Interviewer: The target is a bacterial anticodon-binding domain-containing protein: MLAFLCDAYDEEPDKDEIRVLLHFHPSLAPYKAAVLPLSRREPLVKMAKDVYDELRKCWMVSYDDAQSVGRRYRRQDEIGTPFCITVDFQSLEDNQVTIRERDSMNQIRIPIAELQKTLTAKLAGEDLFILPPGGQVWKVEKEV

The starting design is a 63-residue minibinder: RRSLKAQVYELQYEMSQVDVPDDMLDELYEAAKIVNNPDATDDDRARVRAALDRLRRRLPELR

In silico complex, binder last:
Amino acid sequence: MLAFLCDAYDEEPDKDEIRVLLHFHPSLAPYKAAVLPLSRREPLVKMAKDVYDELRKCWMVSYDDAQSVGRRYRRQDEIGTPFCITVDFQSLEDNQVTIRERDSMNQIRIPIAELQKTLTAKLAGEDLFILPPGGQVWKVEKEV
Amino acid sequence: RRSLKAQVYELQYEMSQVDVPDDMLDELYEAAKIVNNPDATDDDRARVRAALDRLRRRLPELR
């Protein structure tokens, strides 16, 4: 355990800050994903908890609605969570969520209906930018 | 040429990247409800444009 933590630990510059992360292989990560509503408004929290309840049937998944999404990403990076799933105001209309990949910080946006299948493939090592039907590239931070 | 709906969701994306106060998220949510309302009037759309301008002015101050 300790040797894996020392090997996984990393610090990266991110704009004006230092990003601390654990580069866990998904099989070693304590949480496989975290579910994050954009804000604590009732419609977002309800949808985010529904997503959380479905995903935690399959994996260890955390739920975090505290502070900005960016600070929540950093908390998950620090404990090695490979993927964060964000439910935002647009989700209420299009039934889609974003998936952020820990190491690259890249993001895709996909239908909730494709989420379990997509996350299964990504946890198994599939490239983030291989998209399910209705998915799209959302943010490119690092070109891999 | 971008629609008001597209502008609202572009701003949502930008705001999700920083630590924004709850009043800004509430203002964005109200704008999102208007752009998805098929009965929205021209006055409603003008209020959304004003809200987007206010939010865009505040956003750089939070970095």
């Amino acid at each position: 355990m300790l040797a894996f933590l020392c090997d996984a630990y990393d610090e990266e510059p991110d704009k004006d800050e230092i990003r601390v992360l654990l580069h866990f292989h998904p099989s070693l990560a304590p949480y496989k994903a975290a579910v994050l509503p954009l804000s604590r408004r009732e419609p977002l929290v309800k949808m985010a908890k529904d997503v959380y309840d479905e995903l935690r049937k399959c994996w260890m998944v955390s739920y975090d609605d505290a502070q900005s999404v960016g600070r929540r990403y950093r908390r998950q990076d620090e404990i090695g969570t490979p993927f964060c799933i964000t439910v935002d105001f647009q989700s209420l209309e299009d039934n889609q969520v974003t998936i952020r990949e820990r190491d690259s910080m890249n993001q895709i946006r996909i239908p909730i209906a494709e989420l379990q299948k997509t996350l299964t493939a990504k946890l198994a090592g599939e490239d983030l930018f291989i998209l399910p039907p209705g998915g799209q590239v959302w943010k490119v931070e690092k070109e891999v | 040429r971008r629609s008001l709906k597209a502008q609202v969701y572009e701003l949502q994306y930008e705001m999700s990247q920083v630590d924004v106060p709850d009043d800004m998220l509430d203002e964005l949510y109200e704008a999102a409800k208007i752009v998805n309302n098929p009965d929205a009037t021209d006055d409603d759309r003008a209020r959304v444009r004003a809200a987007l301008d206010r939010l865009r002015r505040r956003l750089p101050e939070l970095r």

How does it sit on the target?

Designer: It uses two helices and the loop between them. On helix 1, Q12 lies against target L38, D88 and F89, hydrogen bonding to D88 and the F89 backbone. Binder Y9 rests on target Q90, Y13 lies along target W138 and K139, and both Y13 and Q17 hydrogen bond to that lysine. In the loop, D19 touches target S68 and forms a salt bridge with R71. On helix 2, D26 pairs with target R41, L28 and Y29 meet target F89, and N36 touches target E93. All structures and outcomes here are computed predictions of the interface and its quality, with no experiment behind them.

Interviewer: Take that as the reference, replaced whenever a mutant improves on it. What does Q12→R do?

Designer: It is predicted to be severely damaging. The mutant has no reliable placement on the target, so its new contacts are unknown. Arginine might seem a good partner for target D88, but it is probably too long for the space where glutamine bonds to both D88 and the F89 backbone.

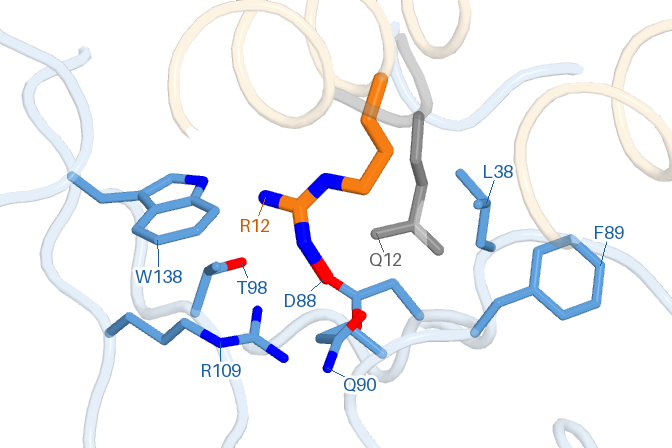
Binder Q12→R beside target L38, D88 and F89, with the old side chain gray, the new one orange and target residues blue. The close-ups each come from a single predicted structure, whose polar contacts are dashed; the discussion ignores those that don't recur across predictions.

Interviewer: And N36→Y, on helix 2?

Designer: That change is predicted to be damaging. Asparagine rests against target E93, whereas the tyrosine mutant finds no convincing pose. A bulky ring may fit poorly beside that glutamate.

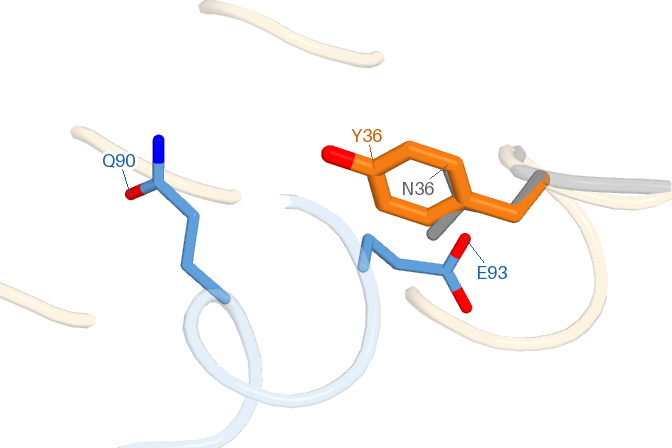
Binder N36→Y, overlaid on the reference pose, near target Q90 and E93.

Interviewer: What about Y9→F, V18→L and Y29→F together?

Designer: The combination is predicted to be damaging. In the reference, Y9 meets target Q90, loop residue V18 grazes target S68, and Y29 lies against target R41 and F89. The mutant's placement is uncertain. Losing the hydroxyls near polar side chains could matter, but so could enlarging the loop residue.

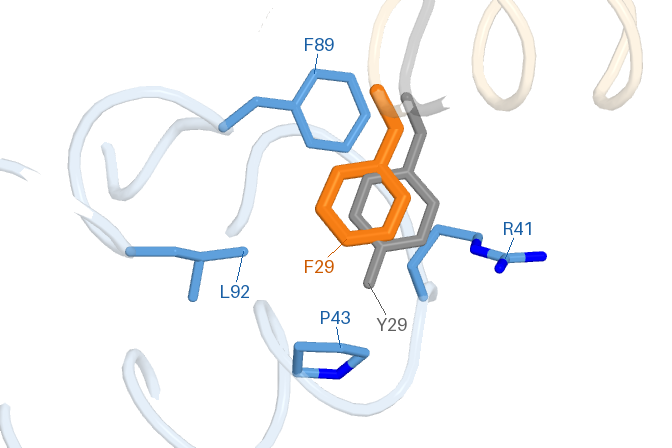
Binder Y29→F with target R41, P43, F89 and L92.

Interviewer: How does D26→Y fare?

Designer: It too is predicted to be damaging. Tyrosine cannot replace the aspartate's salt bridge to target R41, and no dependable pose emerges. The missing negative charge is a likely cause.

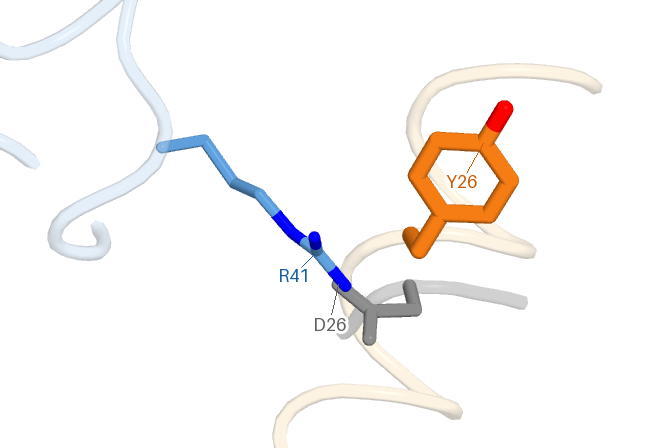
Binder D26→Y beside target R41.

Interviewer: Back on helix 1, what happens with Y13→Q?

Designer: This is predicted to be tolerated, with no real gain, so the reference stays. Glutamine only brushes target W138, giving up the ring's packing and the hydrogen bond to target K139. Those contacts appear dispensable here.

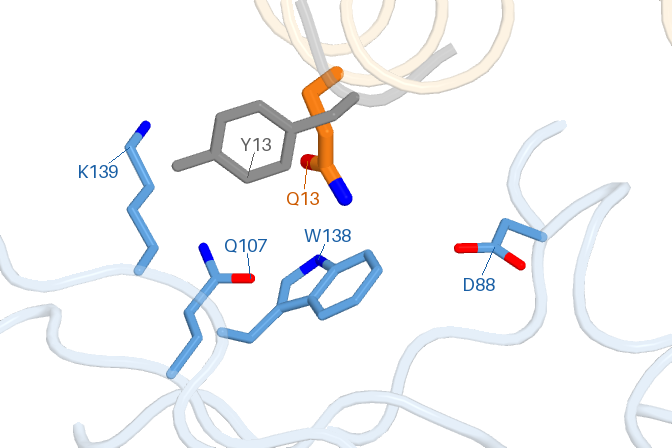
Binder Y13→Q with target D88, Q107, W138 and K139.

Interviewer: Suppose Q12→S comes with E30→D.

Designer: The pair is predicted to be damaging, and the mutant cannot be placed with confidence. Serine may be too short to span target D88 and the F89 backbone as glutamine does. Binder E30, on helix 2, only skims target R41, which makes position 12 the likelier cause, though neither change is isolated.

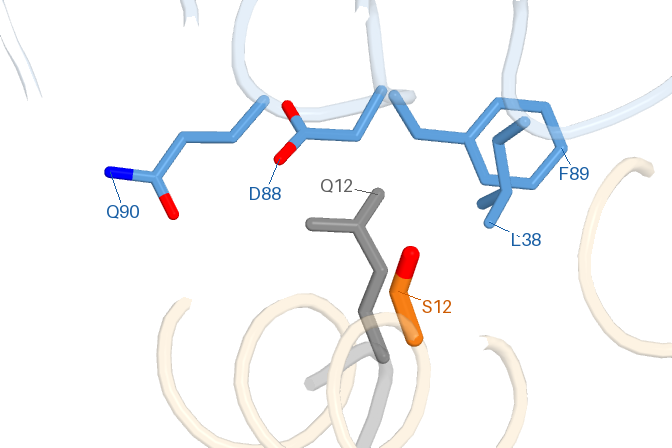
Binder Q12→S with target L38, D88, F89 and Q90.

Interviewer: What of Y9→F, V18→K and L28→K?

Designer: Together they are predicted to be severely damaging. The original residues contact target Q90, S68 (faintly) and F89, respectively, and the mutant has no trustworthy pose. A charged lysine plausibly suits the F89 ring much less than leucine does, but the other changes may contribute.

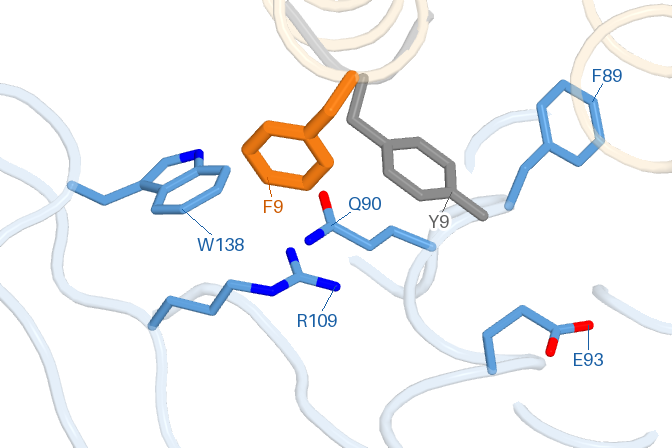
Binder Y9→F, overlaid on the reference pose, near target F89, Q90 and E93.

Interviewer: And L25→F, on helix 2?

Designer: It is predicted to be tolerated, leaving things about level. Leucine only grazes target L38, S39 and F89, while phenylalanine settles against them. Binder Y29 also trades its contact with target R41 for P43 and L92. The fuller packing brings no net benefit, so the reference keeps leucine.

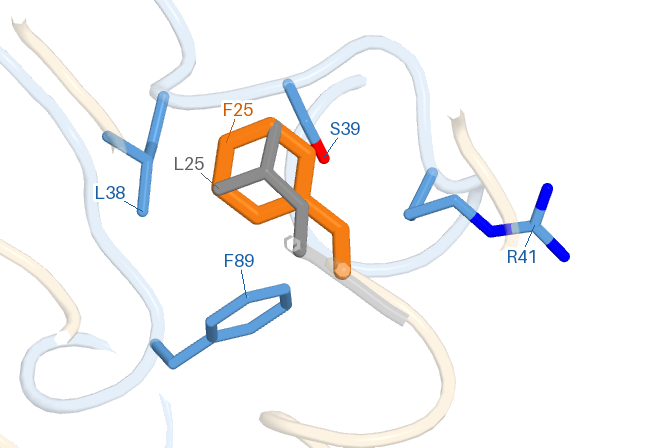
Binder L25→F with target L38, S39, R41 and F89.

Interviewer: What if L25→F is joined by Q17→F and D19→Y?

Designer: That mutant is predicted to be damaging, with its pose unresolved. Since L25→F alone is neutral, suspicion falls on the other two. Phenylalanine cannot make Q17's hydrogen bond to target K139, and tyrosine lacks the charge that pairs D19 with target R71.

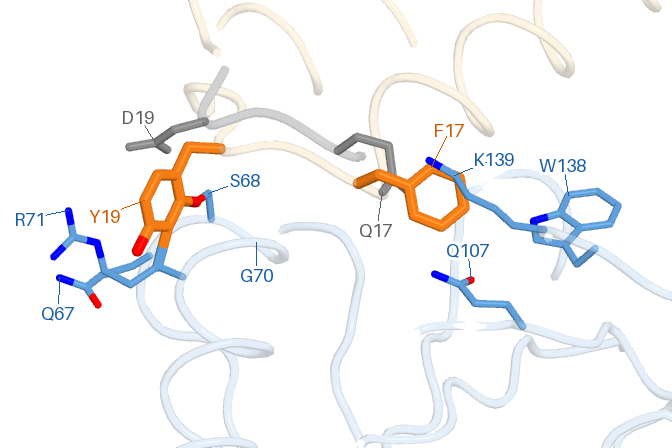
Binder D19→Y and Q17→F with target S68, G70, R71, Q107 and K139.

Interviewer: How about Y9→L, Y13→T and L28→V?

Designer: This set is predicted to be severely damaging. It shrinks side chains that rest on target Q90, on W138 and K139, and on F89, and no clear binding arrangement remains. Thinning several contacts at once may be too much, and threonine and valine are also relatively poor helix formers.

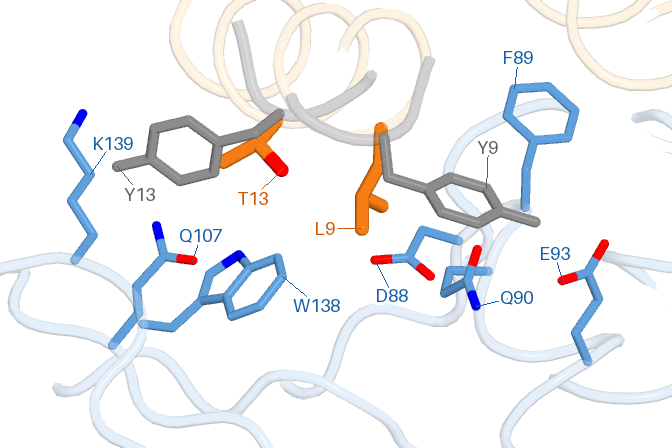
Binder Y13→T and Y9→L with target F89, Q90, W138 and K139.

Interviewer: What do R2→M and D22→E do?

Designer: They are predicted to be advantageous, and this mutant becomes the reference. Neither position 2, near the binder's N terminus, nor position 22, on helix 2, holds a lasting target contact before or after. The contacts don't explain the gain.

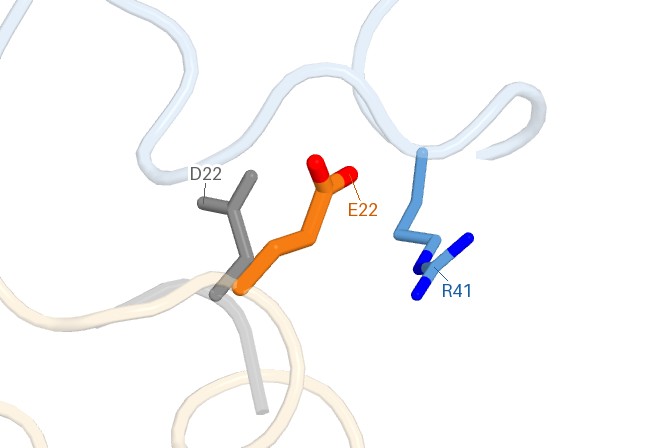
Binder D22→E with target R41.

Interviewer: On that background, what about L25→Y with L28→V?

Designer: The pair is predicted to be tolerated, making little difference, and is not carried forward. Tyrosine lies more fully against target L38, S39 and F89 than leucine, and valine still reaches F89. Binder E22 gains a salt bridge to target R41, but hydrogen bonds from Q12 to target D88 and from D19 to target S68 disappear. The gains and losses may cancel.

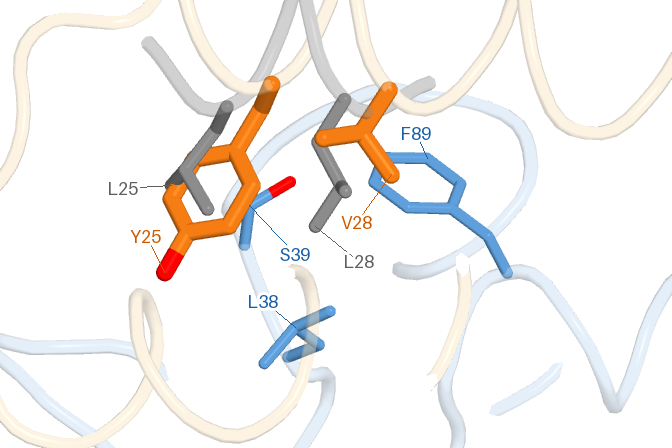
Binder L25→Y and L28→V with target L38, S39 and F89.

Interviewer: And Y13→H with E22→L?

Designer: Those changes are predicted to be damaging. In this reference Y13 touches target K139 and hydrogen bonds to target E141, while histidine keeps no stable contact. Position 22 has none either way. Because glutamine at 13 is tolerated in the starting design, losing tyrosine may not be the whole story, and removing the glutamate's charge could matter too.

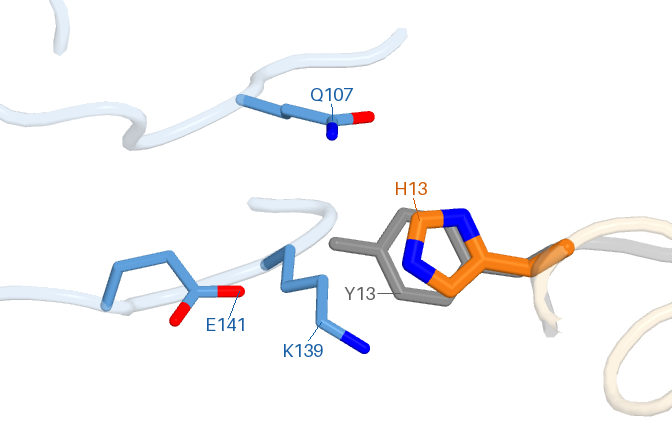
Binder Y13→H with target Q107, K139 and E141.

Interviewer: What happens with Q12→N?

Designer: It is predicted to be advantageous and joins the reference. Asparagine keeps the hydrogen bonds to target D88 and the F89 backbone, while giving up packing against L38 and F89. Binder S16 now meets target L38, leaving its contacts with V69 and G70. Binder Y13 gains packing against target W138, and Q17 a hydrogen bond to target Q107. A shorter amide seems to let helix 1 settle differently while preserving bonds that arginine and serine may be unable to match.

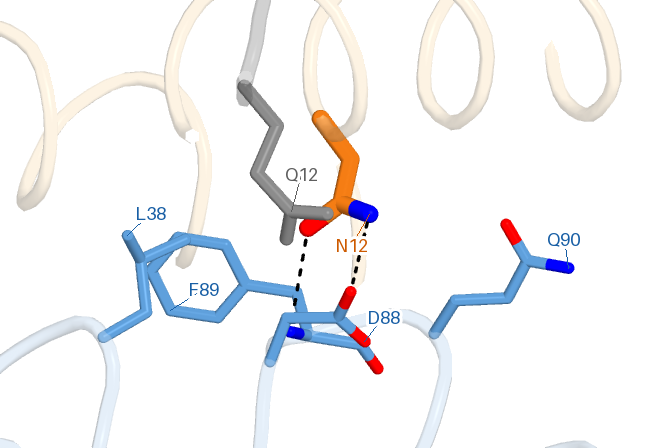
Binder Q12→N with target L38, D88, F89 and Q90.

Interviewer: In the loop, how does D19→M fare?

Designer: That single change is predicted to be severely damaging. Here the aspartate hydrogen bonds to target S68 and the G70 backbone. Methionine lies against G70 and R71 but makes neither bond. Binder S16 also loses its packing with target L38, and L25 with target F89, suggesting that the aspartate holds the neighboring helices in position.

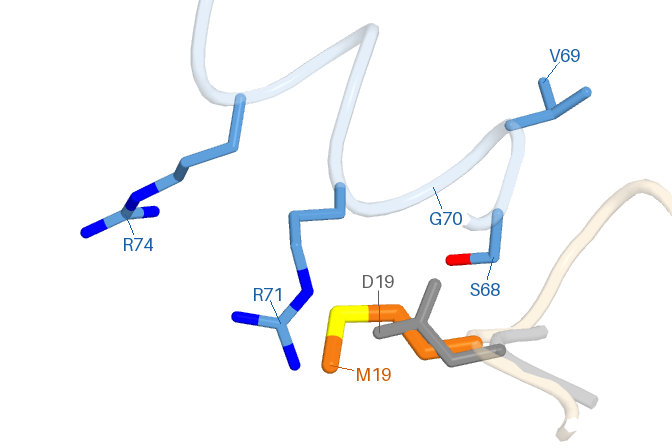
Binder D19→M with target S68, V69, G70, R71 and R74.

Interviewer: What about E10→Q, A32→V and R63→Q?

Designer: The trio is predicted to be advantageous, and all are kept. On helix 2, valine sits against target F89, which alanine scarcely reaches, and binder D19 gains a hydrogen bond to the target's R71 backbone. Binder positions 10 and 63 have no persistent contacts before or after. Better hydrophobic cover for F89 is a reasonable explanation, but no mutant isolates the valine.

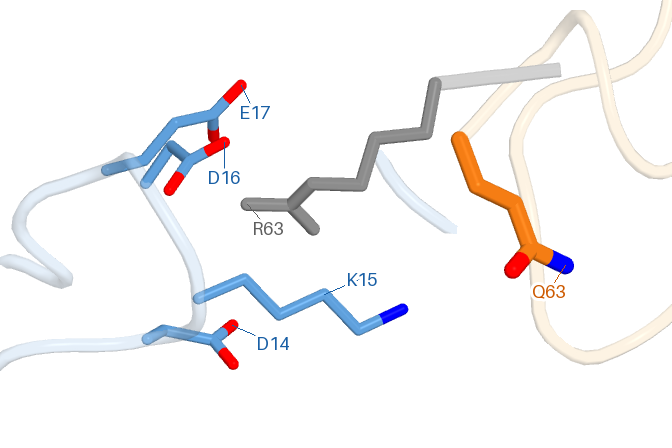
Binder R63→Q with target D14, K15, D16 and E17.

Interviewer: And E22→G with Y29→L?

Designer: This mutant is predicted to be severely damaging. By now E22 forms a salt bridge with target R40, and Y29 spreads across target R41, P43 and F89. With both replaced, no credible pose appears. Glycine removes the charge and may loosen helix 2, while leucine offers less surface than the ring. Either or both could be responsible.

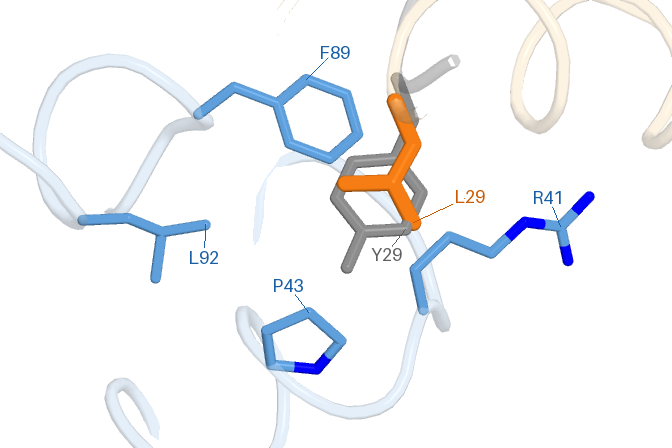
Binder Y29→L with target R41, P43, F89 and L92.

Interviewer: What comes of V20→A, A31→S and P60→A?

Designer: They are predicted to be advantageous, giving a new reference. In the loop, alanine lightly touches target S68, where valine has no regular contact. Position 31 on helix 2 and position 60 on helix 3 still have no steady partner. Binder E22 gains packing against target S39 and a hydrogen bond to the R40 backbone. The smaller loop residue might let helix 2 approach more closely, though the credit cannot be divided.

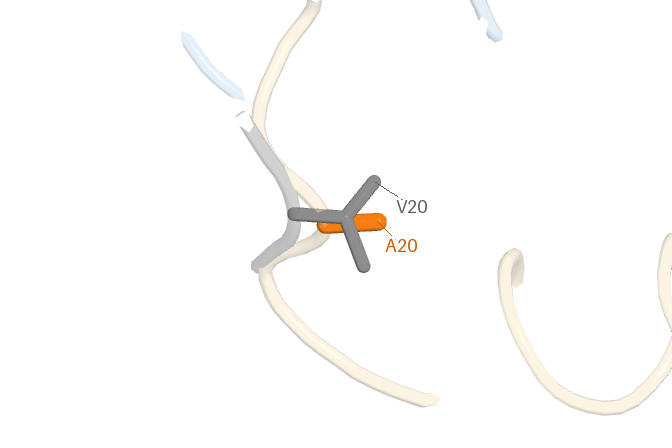
Binder V20→A, with no target residue near enough to be drawn.

Interviewer: Which design is best overall?

Designer: It is that latest reference: RMSLKAQVYQLNYEMSQVDAPEDMLDELYESVKIVNNPDATDDDRARVRAALDRLRRRLAELQ

It carries R2→M, E10→Q, Q12→N, V20→A, D22→E, A31→S, A32→V, P60→A and R63→Q. It is predicted to be far better than the start, with a confidently modelled interface.

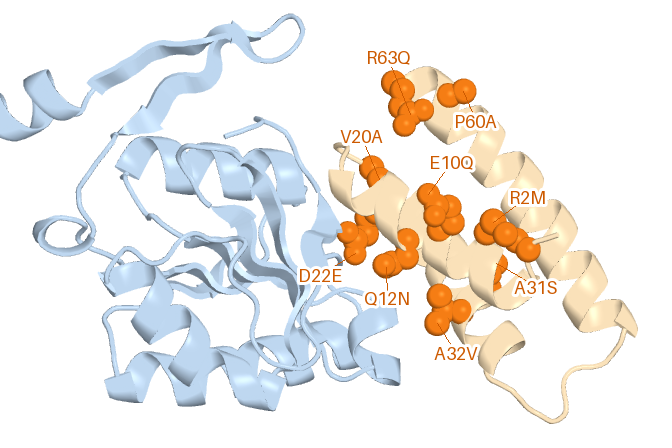
The whole final complex, with the target pale blue, the binder pale orange and side chains that differ from the start as orange spheres.

Interviewer: So what does this target want from a binder?

Designer: The predictions favor compact polar side chains at two anchor points. One is asparagine at binder position 12, bonding to target D88 and the F89 backbone. The other is aspartate at 19, bonding to target S68 and the backbone of G70 and R71.

They also favor a hydrophobic cradle for target F89, made of binder L25, L28, Y29 and V32, with the tyrosine extending to target R41 and P43. Larger rings at 25 fit but bring no clear benefit. Beside that cradle, the acids E22 and D26 meet target R40 and R41. Around the rim, binder Y9 meets target Q90, S16 meets L38, Q17 bonds to Q107 and K139, and N36 touches E93. Binder Y13 rests on target W138, though glutamine can stand in for it in the starting design.

The predictions argue against arginine at 12, methionine at 19, and tyrosine at 26 or 36. With less certainty, since those changes come in groups, they also discourage putting a charge against target F89, shrinking several packing residues at once, or giving up the acid at 22 together with the ring at 29.